# Side-chain swaps in a nanobody modelled against a Mesorhizobium acyl carrier protein

Target, an acyl carrier protein from an unclassified Mesorhizobium: MSSIERPVSPSGDVDAGRAGPKPAEIKDWITSYIARLLDLKPSTIGRTQTFDEIGLDSMMTIVMTEELGLWLGREIDPTSAYDHPTIERFSTHISTVQSC

Starting nanobody (VHH): QVQLVESGGGLVQPGGSLRLSCAASGSDGIVLNRGWYRQAPGKQRELVAHIGVVGFTSYADSVKGRFTISRDNAKNTVYLQMNSLKPEDTAVYYCNERVLKLPGGSPSGYKPEESWGQGTQVTVSS

Predicted starting complex, target first:
Amino acid sequence: MSSIERPVSPSGDVDAGRAGPKPAEIKDWITSYIARLLDLKPSTIGRTQTFDEIGLDSMMTIVMTEELGLWLGREIDPTSAYDHPTIERFSTHISTVQSC
Amino acid sequence: QVQLVESGGGLVQPGGSLRLSCAASGSDGIVLNRGWYRQAPGKQRELVAHIGVVGFTSYADSVKGRFTISRDNAKNTVYLQMNSLKPEDTAVYYCNERVLKLPGGSPSGYKPEESWGQGTQVTVSS
Repeated sequence: MSSIERPVSPSGDVDAGRAGPKPAEIKDWITSYIARLLDLKPSTIGRTQTFDEIGLDSMMTIVMTEELGLWLGREIDPTSAYDHPTIERFSTHISTVQSC
Repeated sequence: QVQLVESGGGLVQPGGSLRLSCAASGSDGIVLNRGWYRQAPGKQRELVAHIGVVGFTSYADSVKGRFTISRDNAKNTVYLQMNSLKPEDTAVYYCNERVLKLPGGSPSGYKPEESWGQGTQVTVSS
């Protein structure tokens, strides 16, 4: 288990502070994150499946939300993924609460 | 109570390289990410780099392409490789850890907490 991990950037990375990502970019980021987290092909991940149906437990969901916030440059309430428990709903929620 | 110990700072000439280390012990909860911030005299502390659970990274624009964050999970240590150093990189560099405490008694449950190291001085001067 001892190793130095190499940095990884998700597809579609853009500069923070210029323009907020569009809902499709957020969906793609979340899909890529889950694929890497669970070692799945992105094409096997349904955007209308709930996170727990995909295989995320509550801790994985919280970690994903934190890292999404780092990518977006803002804080995201980690409980919002329970209120919006699919890639489709969560990404729509995140893009509608986007502000400066 | 987490302990974050930075090392690897020092004096280096412009164009030189340094590698900072931050060893963590006693982390309490789930570590969400670790990162490096820096503070130059008279300036606000600013983000340099983060690394998250699955290895996703982010960098300040001023260091992209010159600095690389990495980690060794077995040693519970994160590193910042700093190449092509410039005088404007002179600062105290702080290790940061964000953790999620398991919510034994908290009704909101999932508020991350931050911890900071004591800092290591990096000076880039000819």

The site was largely helical, comprising target Trp29, Ser32, Tyr33, Arg36 and Leu37 along one stretch and Met59, Ile62, Val63, Glu66, Glu67, Leu70 and Trp71 along another. Val8, Val14 and Pro78 bordered it in loops. Numbering is sequential along each chain, with no antibody scheme applied.

All structures and binding outcomes here were computed, and none was measured. Each candidate was built from and compared with the template, meaning the best design up to that point. The first template was the starting nanobody, which had no reliable modelled position on the target.

## 1. I30W

The swap I30W in CDR1 had an essentially neutral predicted effect. Tryptophan offered a broader hydrophobic surface than isoleucine, but neither version docked convincingly, so no contacts could be assigned. The template kept Ile30.

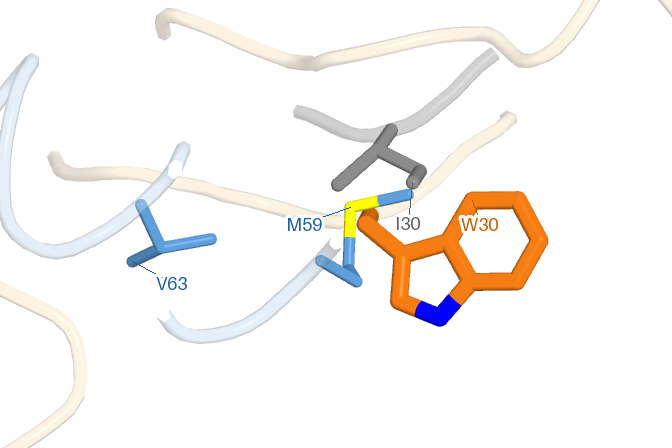
The I30W swap beside target Met59 and Val63, with the old side chain gray, the new one orange and target residues blue. The close-ups each come from a single predicted structure, whose polar contacts are dashed; a bond that most other predictions lack is treated as absent in the text.

## 2. R98K

With R98K in CDR3, the prediction stayed about level. Lysine preserved the positive charge while replacing the flat guanidinium group with a smaller amine. The binding position remained uncertain, and the template was unchanged.

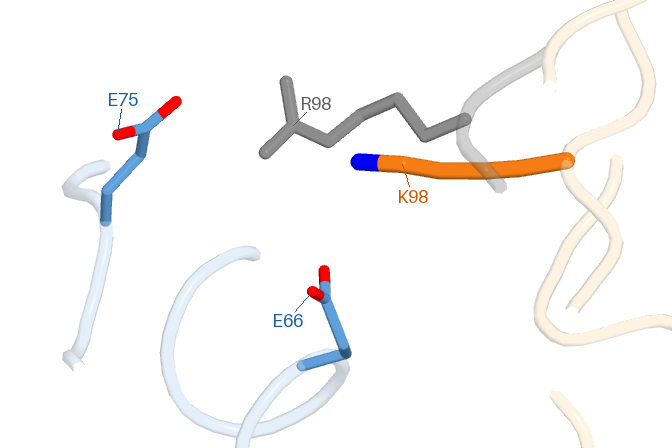
The R98K swap with target Glu66 and Glu75.

## 3. L32R, G52H and V53I

Combining L32R in CDR1 with G52H and V53I in CDR2 had a negative predicted effect. Every swap added bulk, and arginine also put a charge in place of a hydrophobic group. Without a dependable complex before or after, contacts could not explain the decline. None was retained.

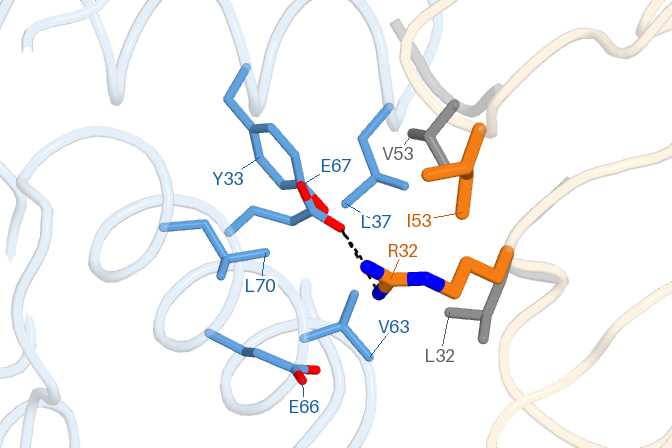
L32R and V53I, with the old binder superimposed on the new pose, among target Tyr33, Leu37, Val63, Glu66, Glu67 and Leu70.

## 4. G52R and V54E

The CDR2 pair G52R and V54E also gave a negative predicted effect. Charged side chains replaced a flexible glycine and a hydrophobic valine, but the nanobody still found no settled position, leaving the cause unresolved. Both swaps were discarded.

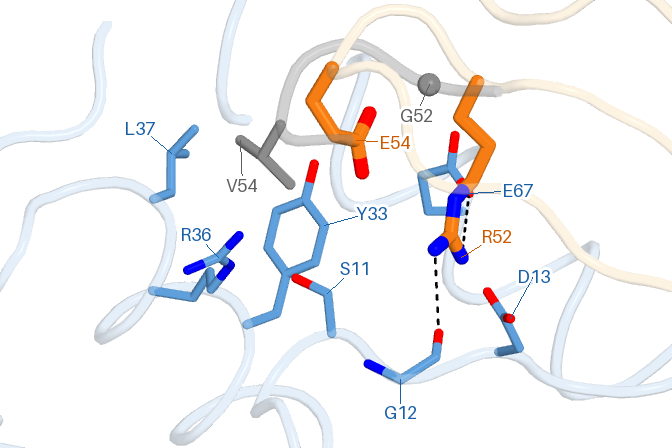
V54E and G52R with target Ser11, Gly12, Asp13, Tyr33, Arg36, Leu37 and Glu67.

## 5. G52T and Y59F

For G52T and Y59F in CDR2, the predicted effect was negative. Threonine introduced a branched side chain where there had been none, and phenylalanine removed a hydroxyl. No trustworthy contacts were available to separate their roles, and the starting sequence remained the template.

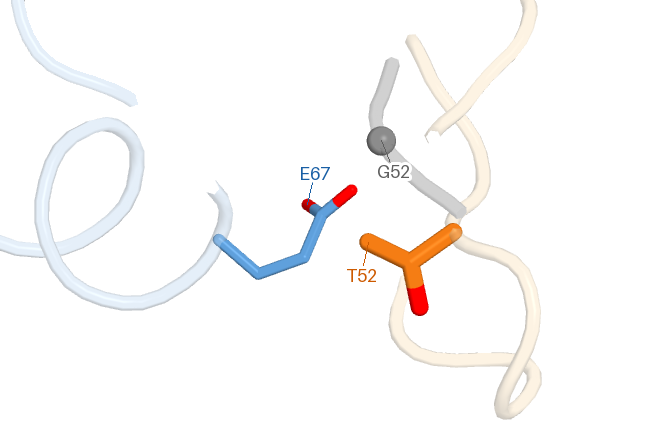
The G52T swap near target Glu67.

## 6. S108Y and P112V

When S108Y and P112V were made in CDR3, the modelled interface improved. The previously unplaced nanobody now had a credible pose, in which its Tyr108 lay against target Thr79 and Tyr82 and its Val112 grazed target Glu66. The aromatic ring may have supplied packing that serine could not, while removing proline may have freed the loop backbone. Their contributions were not separated, and both entered the new template.

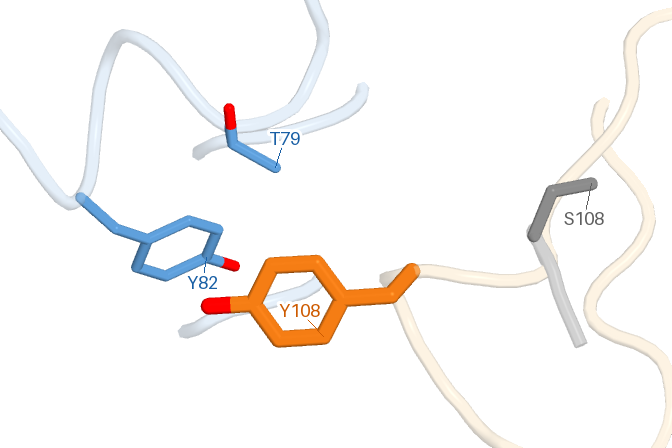
S108Y beside target Thr79 and Tyr82, with the old binder overlaid on the new pose.

## 7. G52N and F56G

The modelled interface deteriorated with G52N and F56G in CDR2. In the template, binder Gly52 had just reached target Glu67, and binder Phe56 had rested on target Trp29, Ser32, Tyr33 and Arg36. The candidate no longer docked reliably. Removing the ring plausibly emptied that patch, although asparagine could also have crowded Glu67. The template stood.

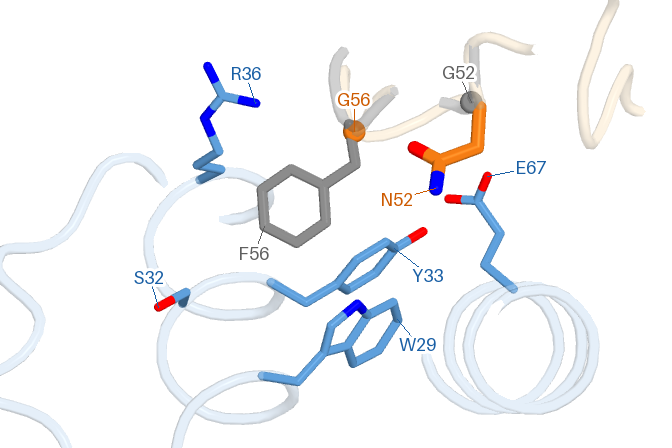
F56G and G52N, with the candidate placed on the earlier pose, near target Trp29, Ser32, Tyr33, Arg36 and Glu67.

## 8. L32A, V54A and Y108L

Together, L32A, V54A and Y108L, one in each CDR, had a negative predicted effect. Binder Leu32 had covered target Val63 and Glu66. Binder Val54 had nestled against target Tyr33, Arg36 and Leu37, with a backbone hydrogen bond to Arg36, while binder Tyr108 had met target Thr79 and Tyr82.

With all three side chains reduced, the pose became uncertain. Lost nonpolar surface was a likely cause, though no single swap could be blamed, and none was carried forward.

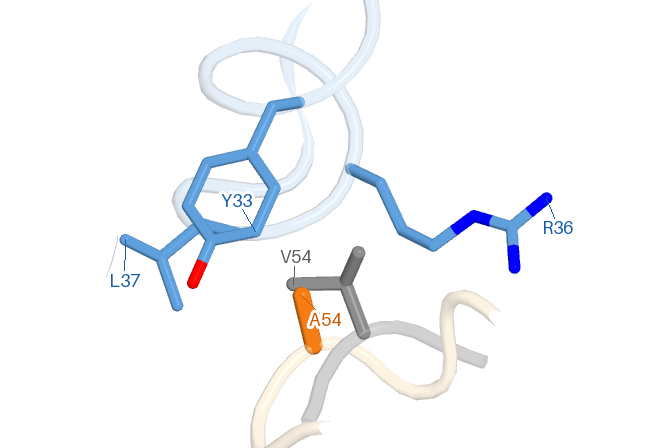
The V54A swap with target Tyr33, Arg36 and Leu37.

## 9. F56L, S58N and R98K

F56L and S58N in CDR2, joined by R98K in CDR3, produced a positive predicted effect. Binder Leu56 kept the phenylalanine's contacts with target Trp29, Tyr33 and Arg36, though not Ser32, suggesting that this patch did not require an aromatic partner. Binder Asn58 reached target Trp71, whereas the shorter serine had made no consistent contact. Binder Lys98 settled against target Leu70, which arginine had only brushed, presumably using its hydrocarbon stem.

The pose shifted, separating binder Val53 from target Val63 and binder Leu100 from target Ile62. All three swaps passed into the template. R98K alone had been neutral, but in a poorly docked background, so its share of this gain remained unknown.

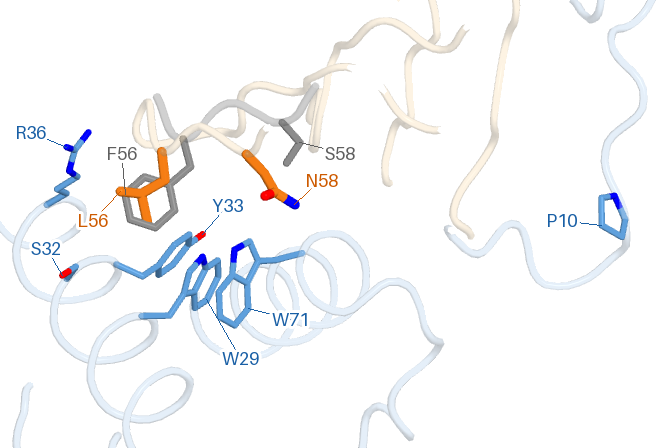
F56L and S58N with target Pro10, Trp29, Ser32, Tyr33, Arg36 and Trp71.

## 10. V53I and G55I

The modelled interface deteriorated sharply after V53I and G55I in CDR2. Binder Val53 had leaned on target Glu67 and formed a backbone hydrogen bond to it, while the backbone of binder Gly55 had bonded to target Arg36. The candidate had no dependable pose. Bulky, branched isoleucines may have prevented the close approach these bonds needed, and both were rejected.

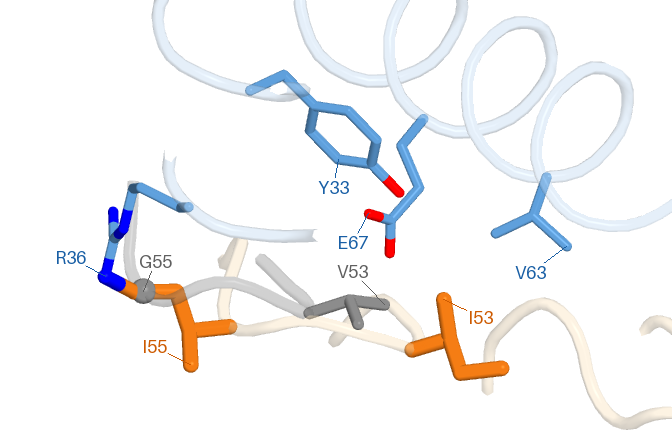
V53I and G55I among target Tyr33, Arg36, Val63 and Glu67.

## 11. L32F and G52I

Pairing L32F in CDR1 with G52I in CDR2 had a strongly negative predicted effect. Binder Leu32 had fitted against target Val63 and Glu66, with binder Gly52 at the edge of target Glu67. After their enlargement, the nanobody could not be placed with confidence, possibly because of crowding against this helix. Every replacement of Gly52 had now accompanied a decline, though always alongside other swaps. The template was kept.

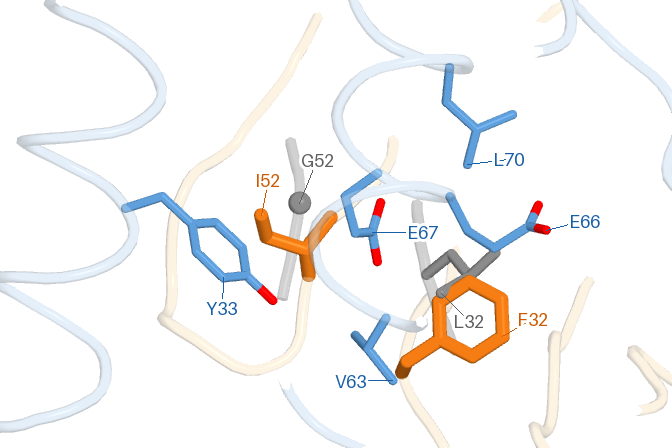
L32F and G52I with target Tyr33, Val63, Glu66, Glu67 and Leu70.

## 12. V53S

With the single CDR2 swap V53S, the modelled interface improved greatly. Binder Ser53 retained the backbone hydrogen bond to target Glu67 and exchanged valine's packing for a side-chain hydrogen bond to the same residue. A small hydroxyl donor probably suited the carboxylate better than methyl groups did.

The pose also adjusted. Binder Leu32 left target Val63 and gained Glu67 and Leu70, while binder Leu56 picked up target Ser32. This candidate became the template.

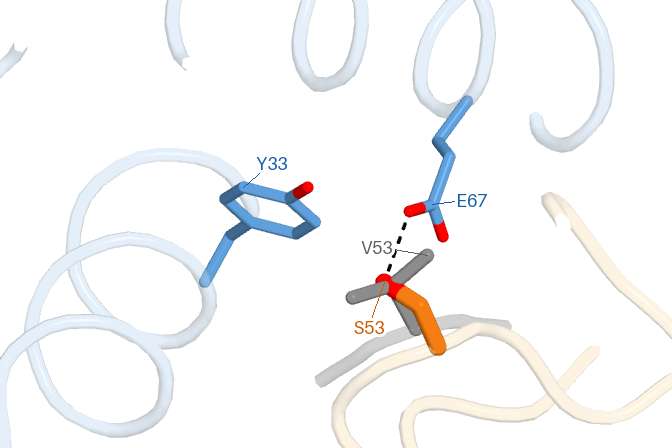
V53S beside target Tyr33 and Glu67, with the old binder aligned to the new pose.

## 13. N33A, G105S and G109N

N33A in CDR1, with G105S and G109N in CDR3, left the modelled interface about as good as before. Binder residue 33 only skimmed target Leu70, whether asparagine or alanine, and positions 105 and 109 had no persistent target contact in either form. The pose moved and binder Leu32 lost its packing on Leu70, without an evident net cost. The swaps were not adopted.

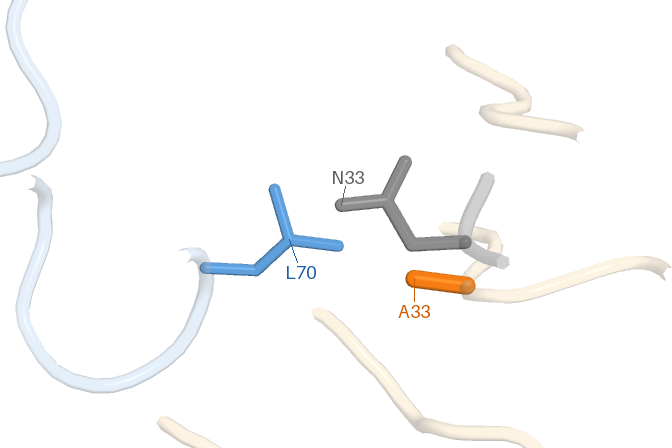
The N33A swap near target Leu70.

## 14. N33A and K101V

The predicted effect of N33A with the CDR3 swap K101V was negligible. Binder Ala33 again made only glancing contact with target Leu70, and neither lysine nor valine at position 101 engaged the target steadily, although the pose shifted. The charge there appeared dispensable, and the template did not change.

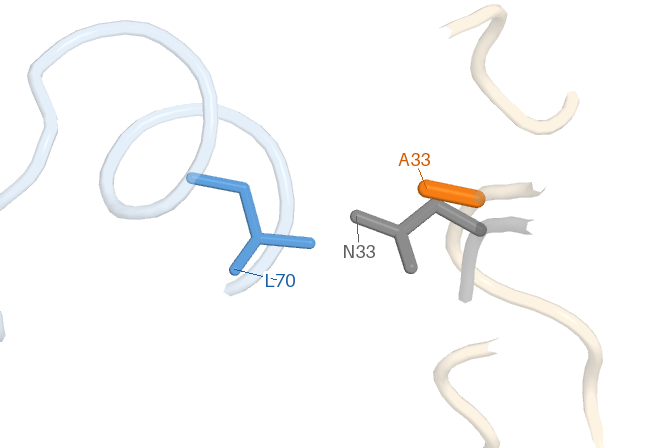
Binder swap N33A shown with target Leu70.

## 15. S53K

On its own, S53K in CDR2 caused the modelled interface to deteriorate severely. Binder Lys53 preserved the backbone hydrogen bond to target Glu67, but the side-chain bond disappeared and the pose shifted. Despite the opposite charges, no salt bridge appeared. Lysine was probably too long to present its amine to a carboxylate so near the backbone. Ser53 was retained.

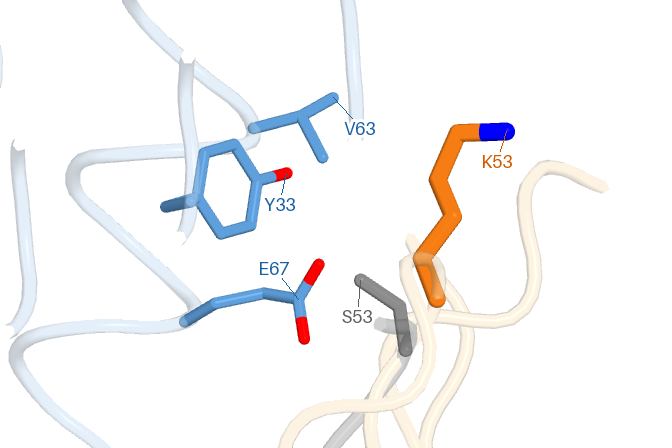
The S53K swap with target Tyr33, Val63 and Glu67.

## 16. N33A and G105S

For N33A in CDR1 and G105S in CDR3, the predicted effect was again close to neutral. The pose moved, but binder residue 33 stayed marginally in touch with target Leu70, and residue 105 still lacked a steady partner. Both positions seemed peripheral, and the template was left as it was.

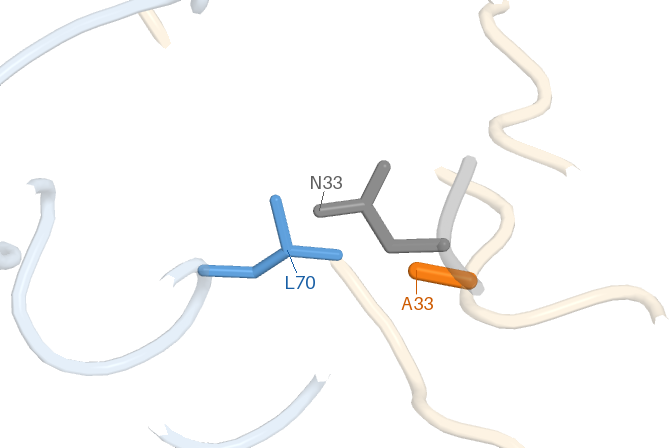
Target Leu70 and the binder's N33A swap.

## The best design and what the target favored

Candidate 12 was the best overall, with a confidently modelled interface and a large predicted improvement over the start. It carried V53S, F56L, S58N, R98K, S108Y and P112V.

Final nanobody: QVQLVESGGGLVQPGGSLRLSCAASGSDGIVLNRGWYRQAPGKQRELVAHIGSVGLTNYADSVKGRFTISRDNAKNTVYLQMNSLKPEDTAVYYCNEKVLKLPGGSPYGYKVEESWGQGTQVTVSS

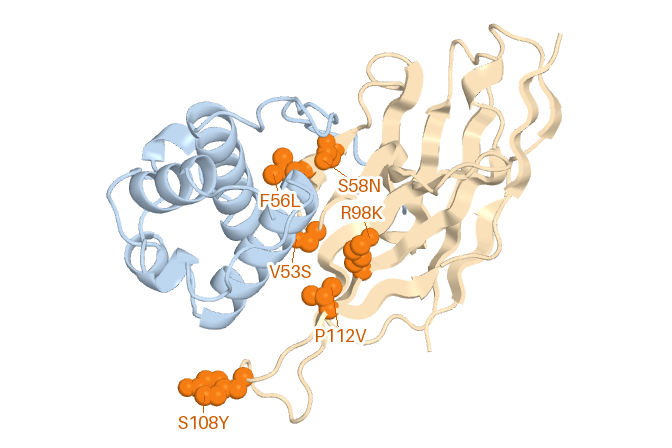
The whole final complex, with the target pale blue, the binder pale orange and side chains differing from the start as orange spheres.

The predictions favored a close-fitting CDR2. The clearest preference was for a small hydrogen-bond donor at binder position 53, with serine facing target Glu67. Medium hydrophobic side chains suited the adjacent patch: binder Val54 met target Tyr33, Arg36 and Leu37 and bonded to Arg36 through its backbone, while binder Leu56 covered target Val8, Trp29, Ser32, Tyr33 and Arg36. Binder Asn58 both packed against target Trp71 and hydrogen-bonded to its backbone.

Elsewhere, the model favored mostly nonpolar packing along the helical face. Binder Ile30 and Leu102 met target Met59, with Ile30 also reaching Val63. Binder Leu32 spanned target Glu66, Glu67 and Leu70, and binder His50 and Lys98 also rested on Leu70. Binder Tyr110 packed against target Ile62, Glu66 and Pro78 and hydrogen-bonded to Glu66, which binder Val112 also contacted. Tyr108 was not among the final model's main contacts, and several of these residues were never varied, so their necessity was untested.

The predictions argued most directly against lysine at binder position 53. From combined swaps, they also favored keeping Gly52 and Gly55, preserving leucine's size at 32, and avoiding truncation at 54 and 56. The changes tried at 33, 101, 105 and 109 offered no clear predicted gain.